The binder, a nanobody, covered a largely helical surface and an adjoining loop on an HTH tetR-type domain-containing protein from Eubacteriales. That surface mixed hydrophobic side chains with charged ones and exposed backbone. All structures and outcomes here are in silico predictions, not measurements.

Target sequence: MSQLTKKAIMASFVRLVNKTPLDKITVKDIVEDCGVNRNTFYYYFQDIYALAEELFRVETGKSVAGEYTYDSWAEGFLRSARFAAENKEAVGHIYNSSCRAYLEAYLYEVTETFMKQYVEREAEGLDVTDGDKTFIVHFYKHALAGLIIEWLKSGMEDDPENITQKLQVFFASSLRAALEKAARPGES

Starting nanobody: QVQLVESGGGLVQAGGSLRLSCAASGFTISGYDGWWYRQAPGKEREWVAAITFDGSSTWYADSVKGRFTISRDNAKNTVYLQMNSLKPEDTAVYYCNVDGSIFFNGGKEYWGQGTQVTVSA

Predicted complex (target, then binder):
């Protein structure tokens, strides 16, 4: 009962924030939408903002536990941007709320995880130190997260496929080239 | 192909044990919460157990608490249900379900086809 109830409350929040600005969603709205009582809500969450915080904590954990098998690092950006564009109202309502910081932290954590996995695969056969791999991951993480955040600030008006296409055209080989330059001589 | 397959069901005497496995292929379950449900003939499907994507927390229906243990091995892409002290009332088709991140996976969930567990008196 308790895990099913908590899941139902969080799912209700996601449905409601897709339709309604976050600061206009009430505990009453959620409990009526998912069929629990107010005492049950308060057993799990102090308020709507605590609910949002827990949602982002759970979603971050699930996303960083994922395995990513993209052919290029630019495709990771496209998948995240497509999800945001398909859920534009919910993402916009969160971004324009006191919960913006949770969304931004989520984006940095997921982008870092994706880039770590990508760099490890690309560095196979190259003798690159852990320090240099970490530096390269951080550079690309900030570049990708920054582009996503800038796109969110603009109201998600640009087609994310155009951004991804430019990343691929201008920068597709840049990560591999950086790893090759960082690799120690005589290693394969 | 993407699929989720249960195994380990069968006929067992009351008081016995079975271990159900739920193996994923075509996708990685490490970002998915794991769930077990069961459905006895003529009854609605009921929840049995749940485990978080990382295995840090587990939950059980009152009817199985203390007898059943849900676990996972993400390296083997598998969720498990250890069923001890089985009773005739546990006779059902057992279904595995996994559900993913709302943000990253679009709330994608997968169901297995089920495995029969029959407990004889």
């Amino acid at each position: 009962m308790s895990q099913l109830t908590k899941k139902a409350i969080m799912a209700s929040f996601v449905r409601l924030v897709n339709k309604t600005p976050l600061d206009k969603i009430t505990v009453k709205d959620i409990v009526e939408d998912c069929g629990v009582n107010r005492n049950t809500f308060y057993y799990y969450f102090q308020d709507i903002y605590a609910l949002a915080e827990e949602l982002f904590r759970v979603e971050t954990g699930k996303s960083v536990a994922g395995e990513y098998t993209y052919d290029s690092w630019a495709e990771g950006f496209l998948r995240s941007a497509r999800f945001a564009a398909e859920n534009k109202e919910a993402v916009g309502h969160i971004y324009n709320s006191s919960c913006r910081a949770y969304l931004e932290a989520y984006l940095y954590e997921v982008t870092e995880t994706f880039m770590k996995q990508y760099v490890e695969r690309e560095a196979e056969g190259l003798d690159v130190t852990d320090g240099d791999k970490t530096f390269i991951v951080h550079f690309y993480k900030h570049a990708l997260a920054g582009l996503i955040i800038e796109w969110l600030k603009s109201g998600m008006e640009d087609d994310p496929e155009n951004i991804t296409q430019k990343l691929q055209v201008f920068f597709a080989s840049s990560l591999r080239a950086a790893l090759e330059k960082a690799a120690r001589p005589g290693e394969s | 192909q993407v699929q989720l397959v249960e195994s380990g069901g069968g006929l067992v005497q009351a008081g016995g044990s079975l271990r159900l496995s739920c193996a994923a292929s075509g996708f990685t379950i490490s970002g998915y919460d794991g769930w077990w449900y069961r459905q006895a003939p003529g009854k609605e499907r009921e929840w049995v157990a749940a485990i978080t994507f990382d295995g840090s927390s587990t939950w059980y229906a009152d009817s199985v608490k203390g007898r059943f243990t849900i676990s996972r091995d993400n390296a083997k892409n598998t969720v498990y249900l250890q069923m001890n002290s089985l009773k005739p009332e546990d006779t059902a088709v057992y279904y595995c379900n996994v559900d993913g991140s709302i943000f990253f996976n679009g709330g994608k969930e997968y169901w297995g086809q089920g495995t029969q567990v029959t407990v004889s008196a």

Numbering runs sequentially along each chain, without an antibody scheme. Every mutation was made in the nanobody, on the incumbent, meaning the best design so far.

## Design 1: Ser30, Asp99 and Phe104

Ser30Ala, Asp99Ala and Phe104Ser together lowered predicted affinity. In the starting nanobody, Ser30 in CDR1 had hydrogen-bonded to the backbone of target Ala65. In CDR3, Asp99 had formed a salt bridge with target Lys7, and Phe104 had rested against target Tyr68 and Arg79. The variant gave up a hydroxyl, a charge and a ring at once, and could not be placed reliably on the target. The starting design stayed.

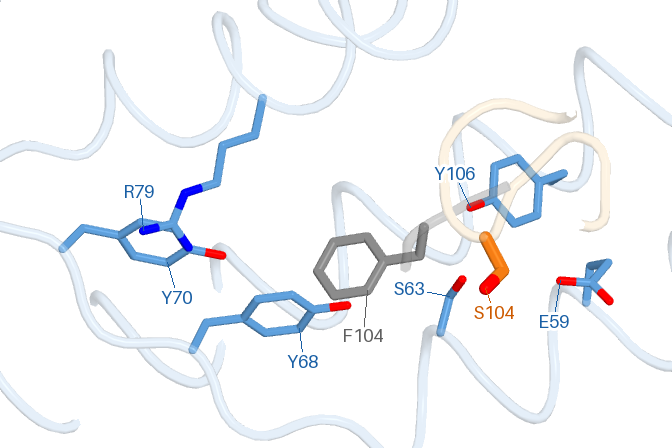
Phe104Ser near target Tyr68 and Arg79, with the old side chain gray, the new one orange and target residues blue. Each close-up shows one of several predicted models, with close polar atoms joined by dashes; the discussion ignores those that don't recur across predictions.

## Design 2: Phe53, Asp99 and Phe104

With Phe53Tyr, Asp99Glu and Phe104Arg, predicted affinity was much higher. Tyr53 in CDR2 kept the ring's contacts with target Gly61, Lys62 and Ala65, and Glu99 kept the salt bridge to target Lys7. Arg104 left target Arg79, hydrogen-bonded to the backbone of target Ser63 and Glu67, and lay against target Ser63, Gly66 and Tyr68. Binder Gly100 also gained a backbone hydrogen bond to target Lys62, although binder Phe103 lost some contact.

Arginine suits exposed backbone because its long chain ends in several hydrogen-bond donors. That may explain the gain, but no mutation was isolated. All three were carried forward.

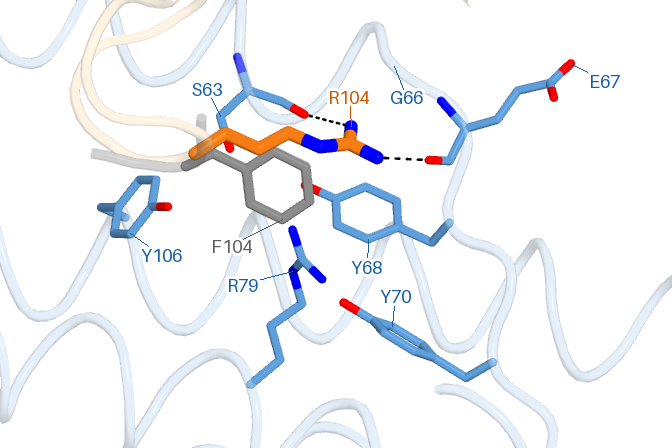
Phe104Arg beside target Ser63, Gly66, Glu67 and Tyr68.

## Design 3: Ser101, Ile102 and Gly106

The combination of Ser101Asn, Ile102Leu and Gly106Arg, all in CDR3, underperformed badly in silico. Ser101 had hydrogen-bonded to target Glu59, Ile102 had packed against that same residue, and Gly106 had only grazed target Phe83. No dependable complex emerged. Larger side chains at 101 and 106 may have crowded the loop, and the incumbent stood.

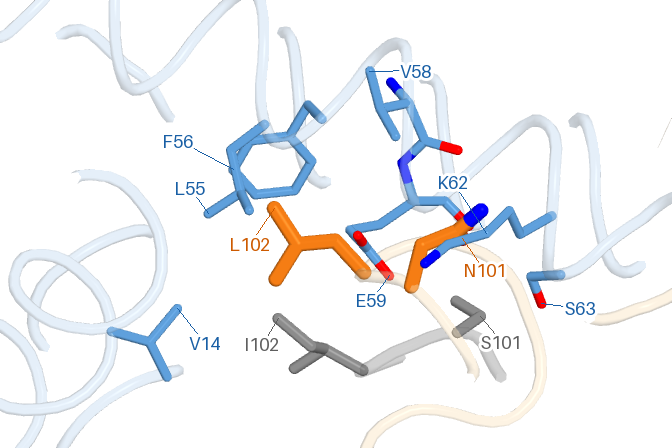
Ile102Leu and Ser101Asn near target Val14, Glu59 and Lys62, with the variant laid onto the earlier design's pose.

## Design 4: Tyr53, Gly100 and Ile102

A design carrying Tyr53Arg, Gly100Ala and Ile102Val was expected to be a much weaker binder. It lost the ring covering target Gly61, Lys62 and Ala65, stiffened the backbone that bonded to target Lys62, and shortened the side chain against target Glu59. Its placement was uncertain, so any of these could have been responsible. None was kept.

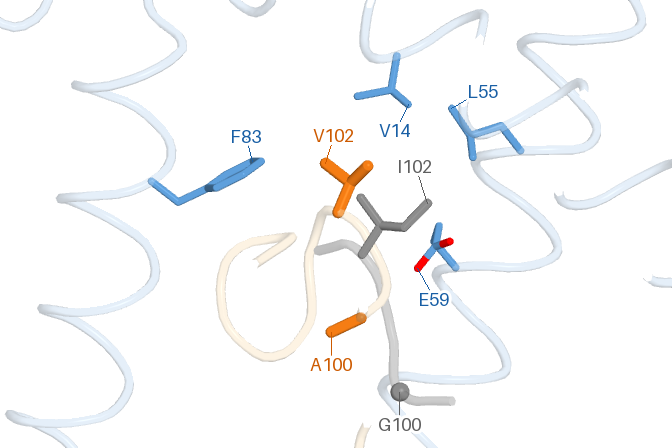
Ile102Val and Gly100Ala with target Val14, Leu55, Glu59 and Phe83.

## Design 5: Ser101

Ser101Gly alone sharply lowered predicted affinity. The serine had hydrogen-bonded to both the side chain and the backbone of target Glu59, and touched target Lys62 and Ser63. Glycine has no hydroxyl and makes a loop more flexible, which may be why this variant found no settled position. The incumbent kept its serine.

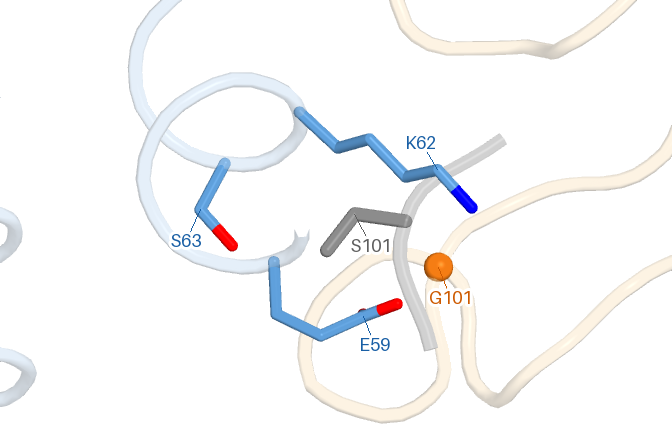
Ser101Gly beside target Glu59, Lys62 and Ser63.

## Design 6: Ser30, Ser101 and Asn105

Ser30Asn, Ser101Gly and Asn105Tyr together outperformed the incumbent in silico. Asn30 preserved the hydrogen bond to the backbone of target Ala65 and added packing against it. Gly101 only brushed target Glu59 and Lys62, while Tyr105, replacing a CDR3 residue with no steady contact, skimmed target Lys62 and Gly66.

Nearby, binder Phe103 regained a backbone hydrogen bond to target Glu59, and binder Arg104 added one to the backbone of target Gly66, though binder Gly100 lost its bond to target Lys62. The glycine that had been costly alone was thus accepted in company, perhaps because the loop settled differently. All three mutations entered the incumbent.

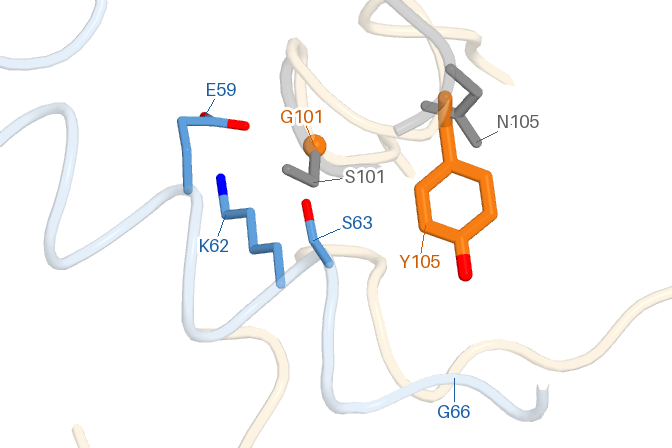
Ser101Gly and Asn105Tyr near target Glu59, Lys62, Ser63 and Gly66.

## Design 7: Trp35

Predicted affinity rose with Trp35Asp in CDR1. The tryptophan had packed against target Leu4 and Lys7, whereas the aspartate hardly reached Leu4. However, binder Asp33 gained a salt bridge to target Lys7. Removing the bulky ring probably let that lysine reach an acidic partner, and the added negative charge may have helped. This design became the incumbent.

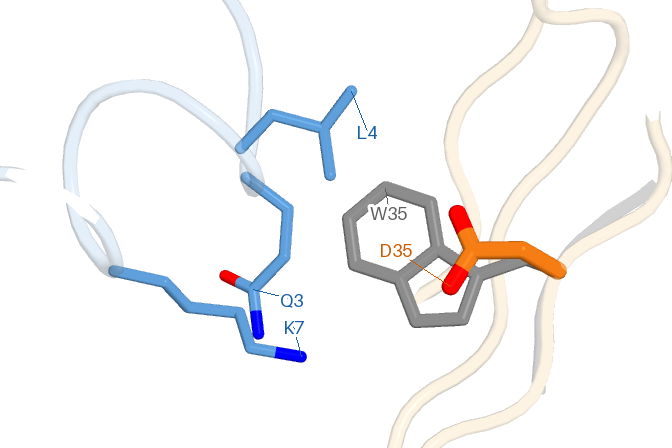
Trp35Asp next to target Gln3, Leu4 and Lys7.

## Design 8: Gly106

Gly106Lys gave a far lower predicted affinity. The glycine had lightly touched target Phe83, and the lysine made only slight contact with target Arg79. The larger changes lay elsewhere: binder Asn30 lost its hydrogen bond to target Ala65, and binder Arg104 left target Ser63 and came close to the like charge of Arg79. A long, positive side chain here seemed to shift the binder unfavorably, and Gly106 was retained.

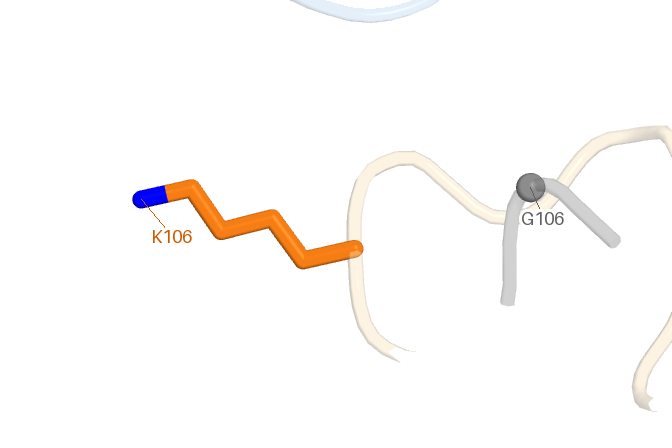
Gly106Lys, with the old binder laid onto the new pose and no target residue near enough to draw.

## Design 9: Ile102

Ile102Leu left predicted affinity essentially unchanged. Leucine kept the packing and backbone hydrogen bond to target Glu59, and traded contact with target Val14 for target Phe83. The site appeared to accept either hydrophobic isomer, which suggests that leucine was not the main problem in design 3. The incumbent kept Ile102.

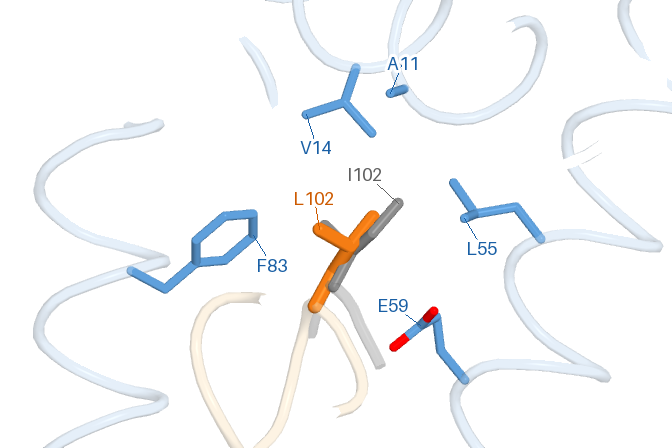
Ile102Leu among target Val14, Leu55, Glu59 and Phe83.

## Design 10: Gly101

After Gly101Thr, the nanobody was expected to be a far weaker binder. The glycine had sat lightly against target Glu59 and Lys62, and the threonine variant yielded no trustworthy complex. Since serine had fitted earlier, threonine's extra, branching methyl group may have been too much for this position. Gly101 stayed.

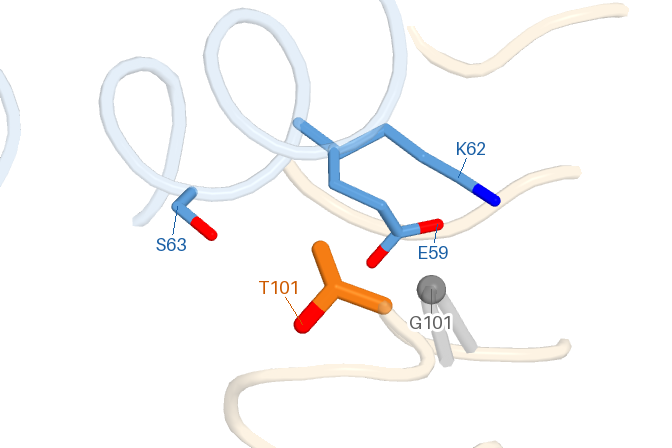
Gly101Thr beside target Glu59, Lys62 and Ser63.

## Design 11: Trp59, Glu99 and Arg104

Trp59Gln, Glu99Trp and Arg104Leu underperformed by a wide margin in silico. Gln59 in CDR2 kept contact with target Gln3 and added hydrogen bonds to its backbone and to target Ser2. Trp99 lay against target Lys7 but could not form a salt bridge. Leu104 still touched target Ser63 and Tyr68, but lacked arginine's hydrogen bonds to the backbone of target Ser63, Gly66 and Glu67. The lost polar contacts plausibly outweighed the new ones, and the design was set aside.

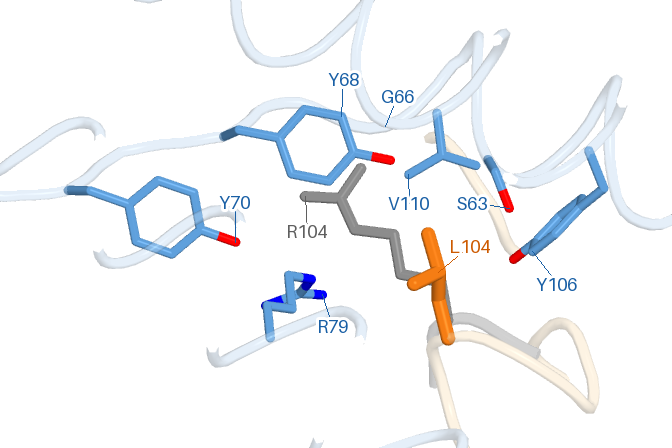
Arg104Leu near target Ser63, Gly66 and Tyr68.

## Design 12: Gly31

Predicted affinity fell steeply with Gly31Leu. This CDR1 glycine had just touched target Lys62 and Ala65, and with leucine there the nanobody could not be positioned with confidence. Light contact evidently did not guarantee spare room: leucine may have collided with the target or distorted the loop. The glycine remained.

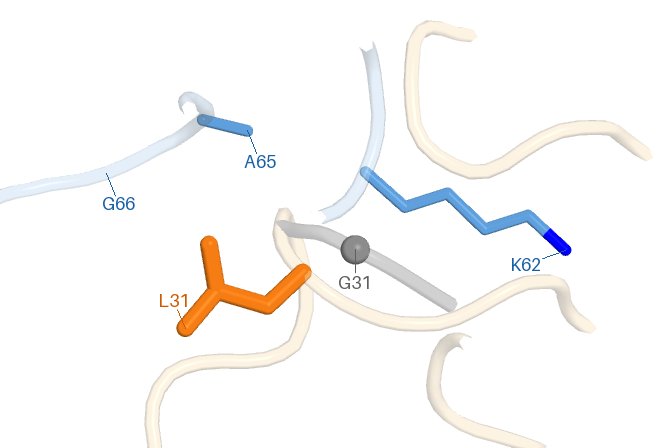
Gly31Leu facing target Lys62, Ala65 and Gly66.

## Design 13: Tyr105

Tyr105Phe performed about as well as the incumbent in silico. Tyrosine had glanced off target Lys62 and Gly66, and phenylalanine retained only the faint contact with Lys62. The hydroxyl appeared to contribute little, and the incumbent was unchanged.

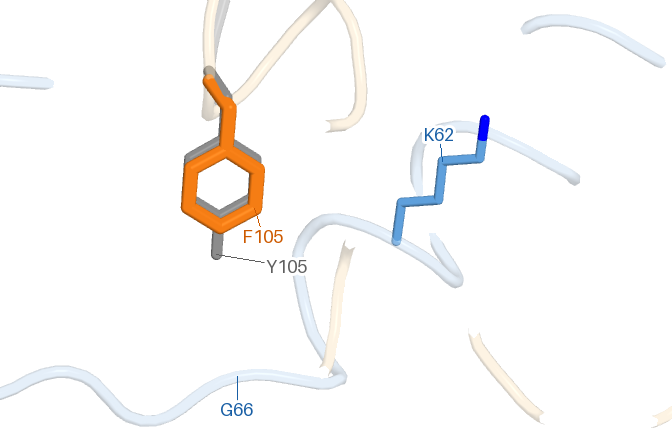
Tyr105Phe near target Lys62 and Gly66.

## Design 14: Tyr53, Phe103 and Arg104

Tyr53Gly, Phe103Leu and Arg104Leu made for a much weaker expected binder. Phe103 had nestled among target Leu55, Phe56, Glu59 and Tyr106, a mostly hydrophobic patch well suited to an aromatic ring. The variant shrank that side chain, removed the ring over target Gly61, Lys62 and Ala65, and gave up arginine's hydrogen-bond donors. No reliable arrangement was found to separate these effects, and nothing was carried forward.

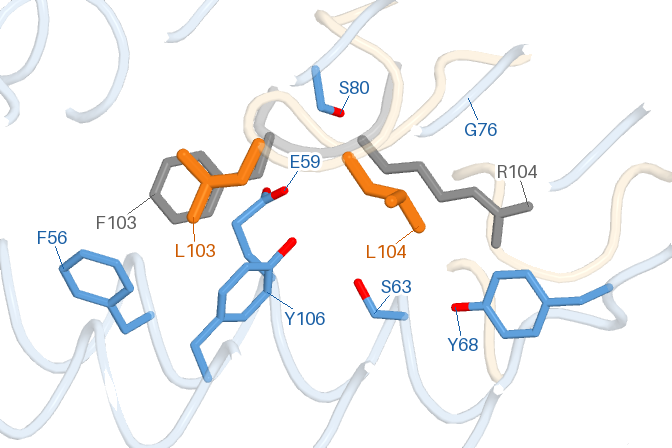
Arg104Leu and Phe103Leu with target Phe56, Glu59, Ser63, Tyr68 and Tyr106.

## Design 15: Tyr53, Glu99 and Ile102

With Tyr53Phe, Glu99Ile and Ile102Asn, predicted affinity was again far lower, and the complex was poorly defined. Phenylalanine at 53 had made the same contacts as tyrosine in the starting nanobody. The likelier causes were therefore losing the charge that paired with target Lys7 and putting a polar amide beside target Val14. The incumbent was kept.

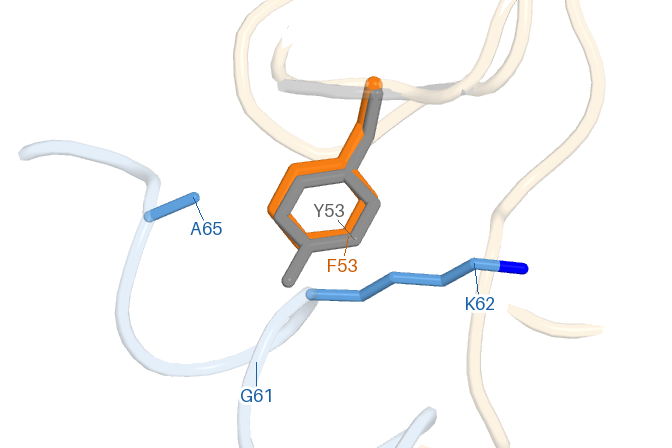
Tyr53Phe near target Gly61, Lys62 and Ala65, with the variant laid onto the earlier design's pose.

## What the target asked of a binder

The best overall was design 7, which carried Ser30Asn, Trp35Asp, Phe53Tyr, Asp99Glu, Ser101Gly, Phe104Arg and Asn105Tyr. Its interface was modelled with confidence, and its predicted affinity was far higher than the starting nanobody's.

Final nanobody: QVQLVESGGGLVQAGGSLRLSCAASGFTINGYDGDWYRQAPGKEREWVAAITYDGSSTWYADSVKGRFTISRDNAKNTVYLQMNSLKPEDTAVYYCNVEGGIFRYGGKEYWGQGTQVTVSA

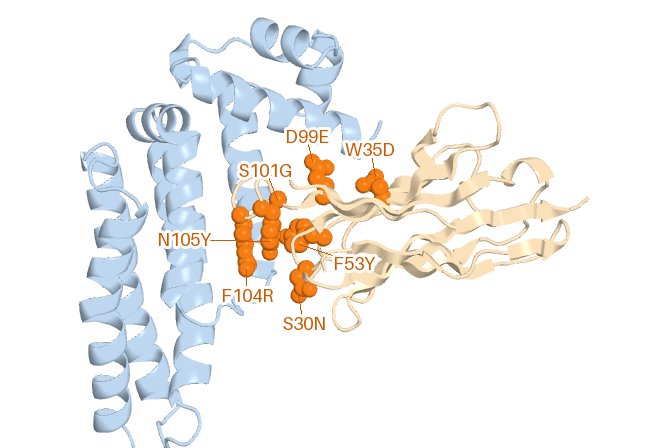
The final complex, with the target pale blue, the binder pale orange and side chains that differ from the start as orange spheres.

The predictions favored an interface centered on CDR3: isoleucine or leucine at binder position 102, Phe103 against target Leu55, Phe56 and Tyr106, and Arg104 bonding to the backbone of target Ser63, Gly66 and Glu67. They also favored acidic residues at binder positions 33 and 99 to meet target Lys7, with Asp33 reaching Lys62 as well, and aspartate over tryptophan at 35. Around this core, binder Asn30 bonded to target Ala65, an aromatic ring at 53 covered target Gly61, Lys62 and Ala65, and binder Trp47 and Trp59 rested on target Leu4 and Gln3.

The clearest things to avoid were bulky or branched replacements for the binder's glycines at 31, 101 and 106, even though those residues made little contact. Designs that removed the acid at 99 or replaced Arg104 with leucine also fared poorly in silico, although always alongside other mutations.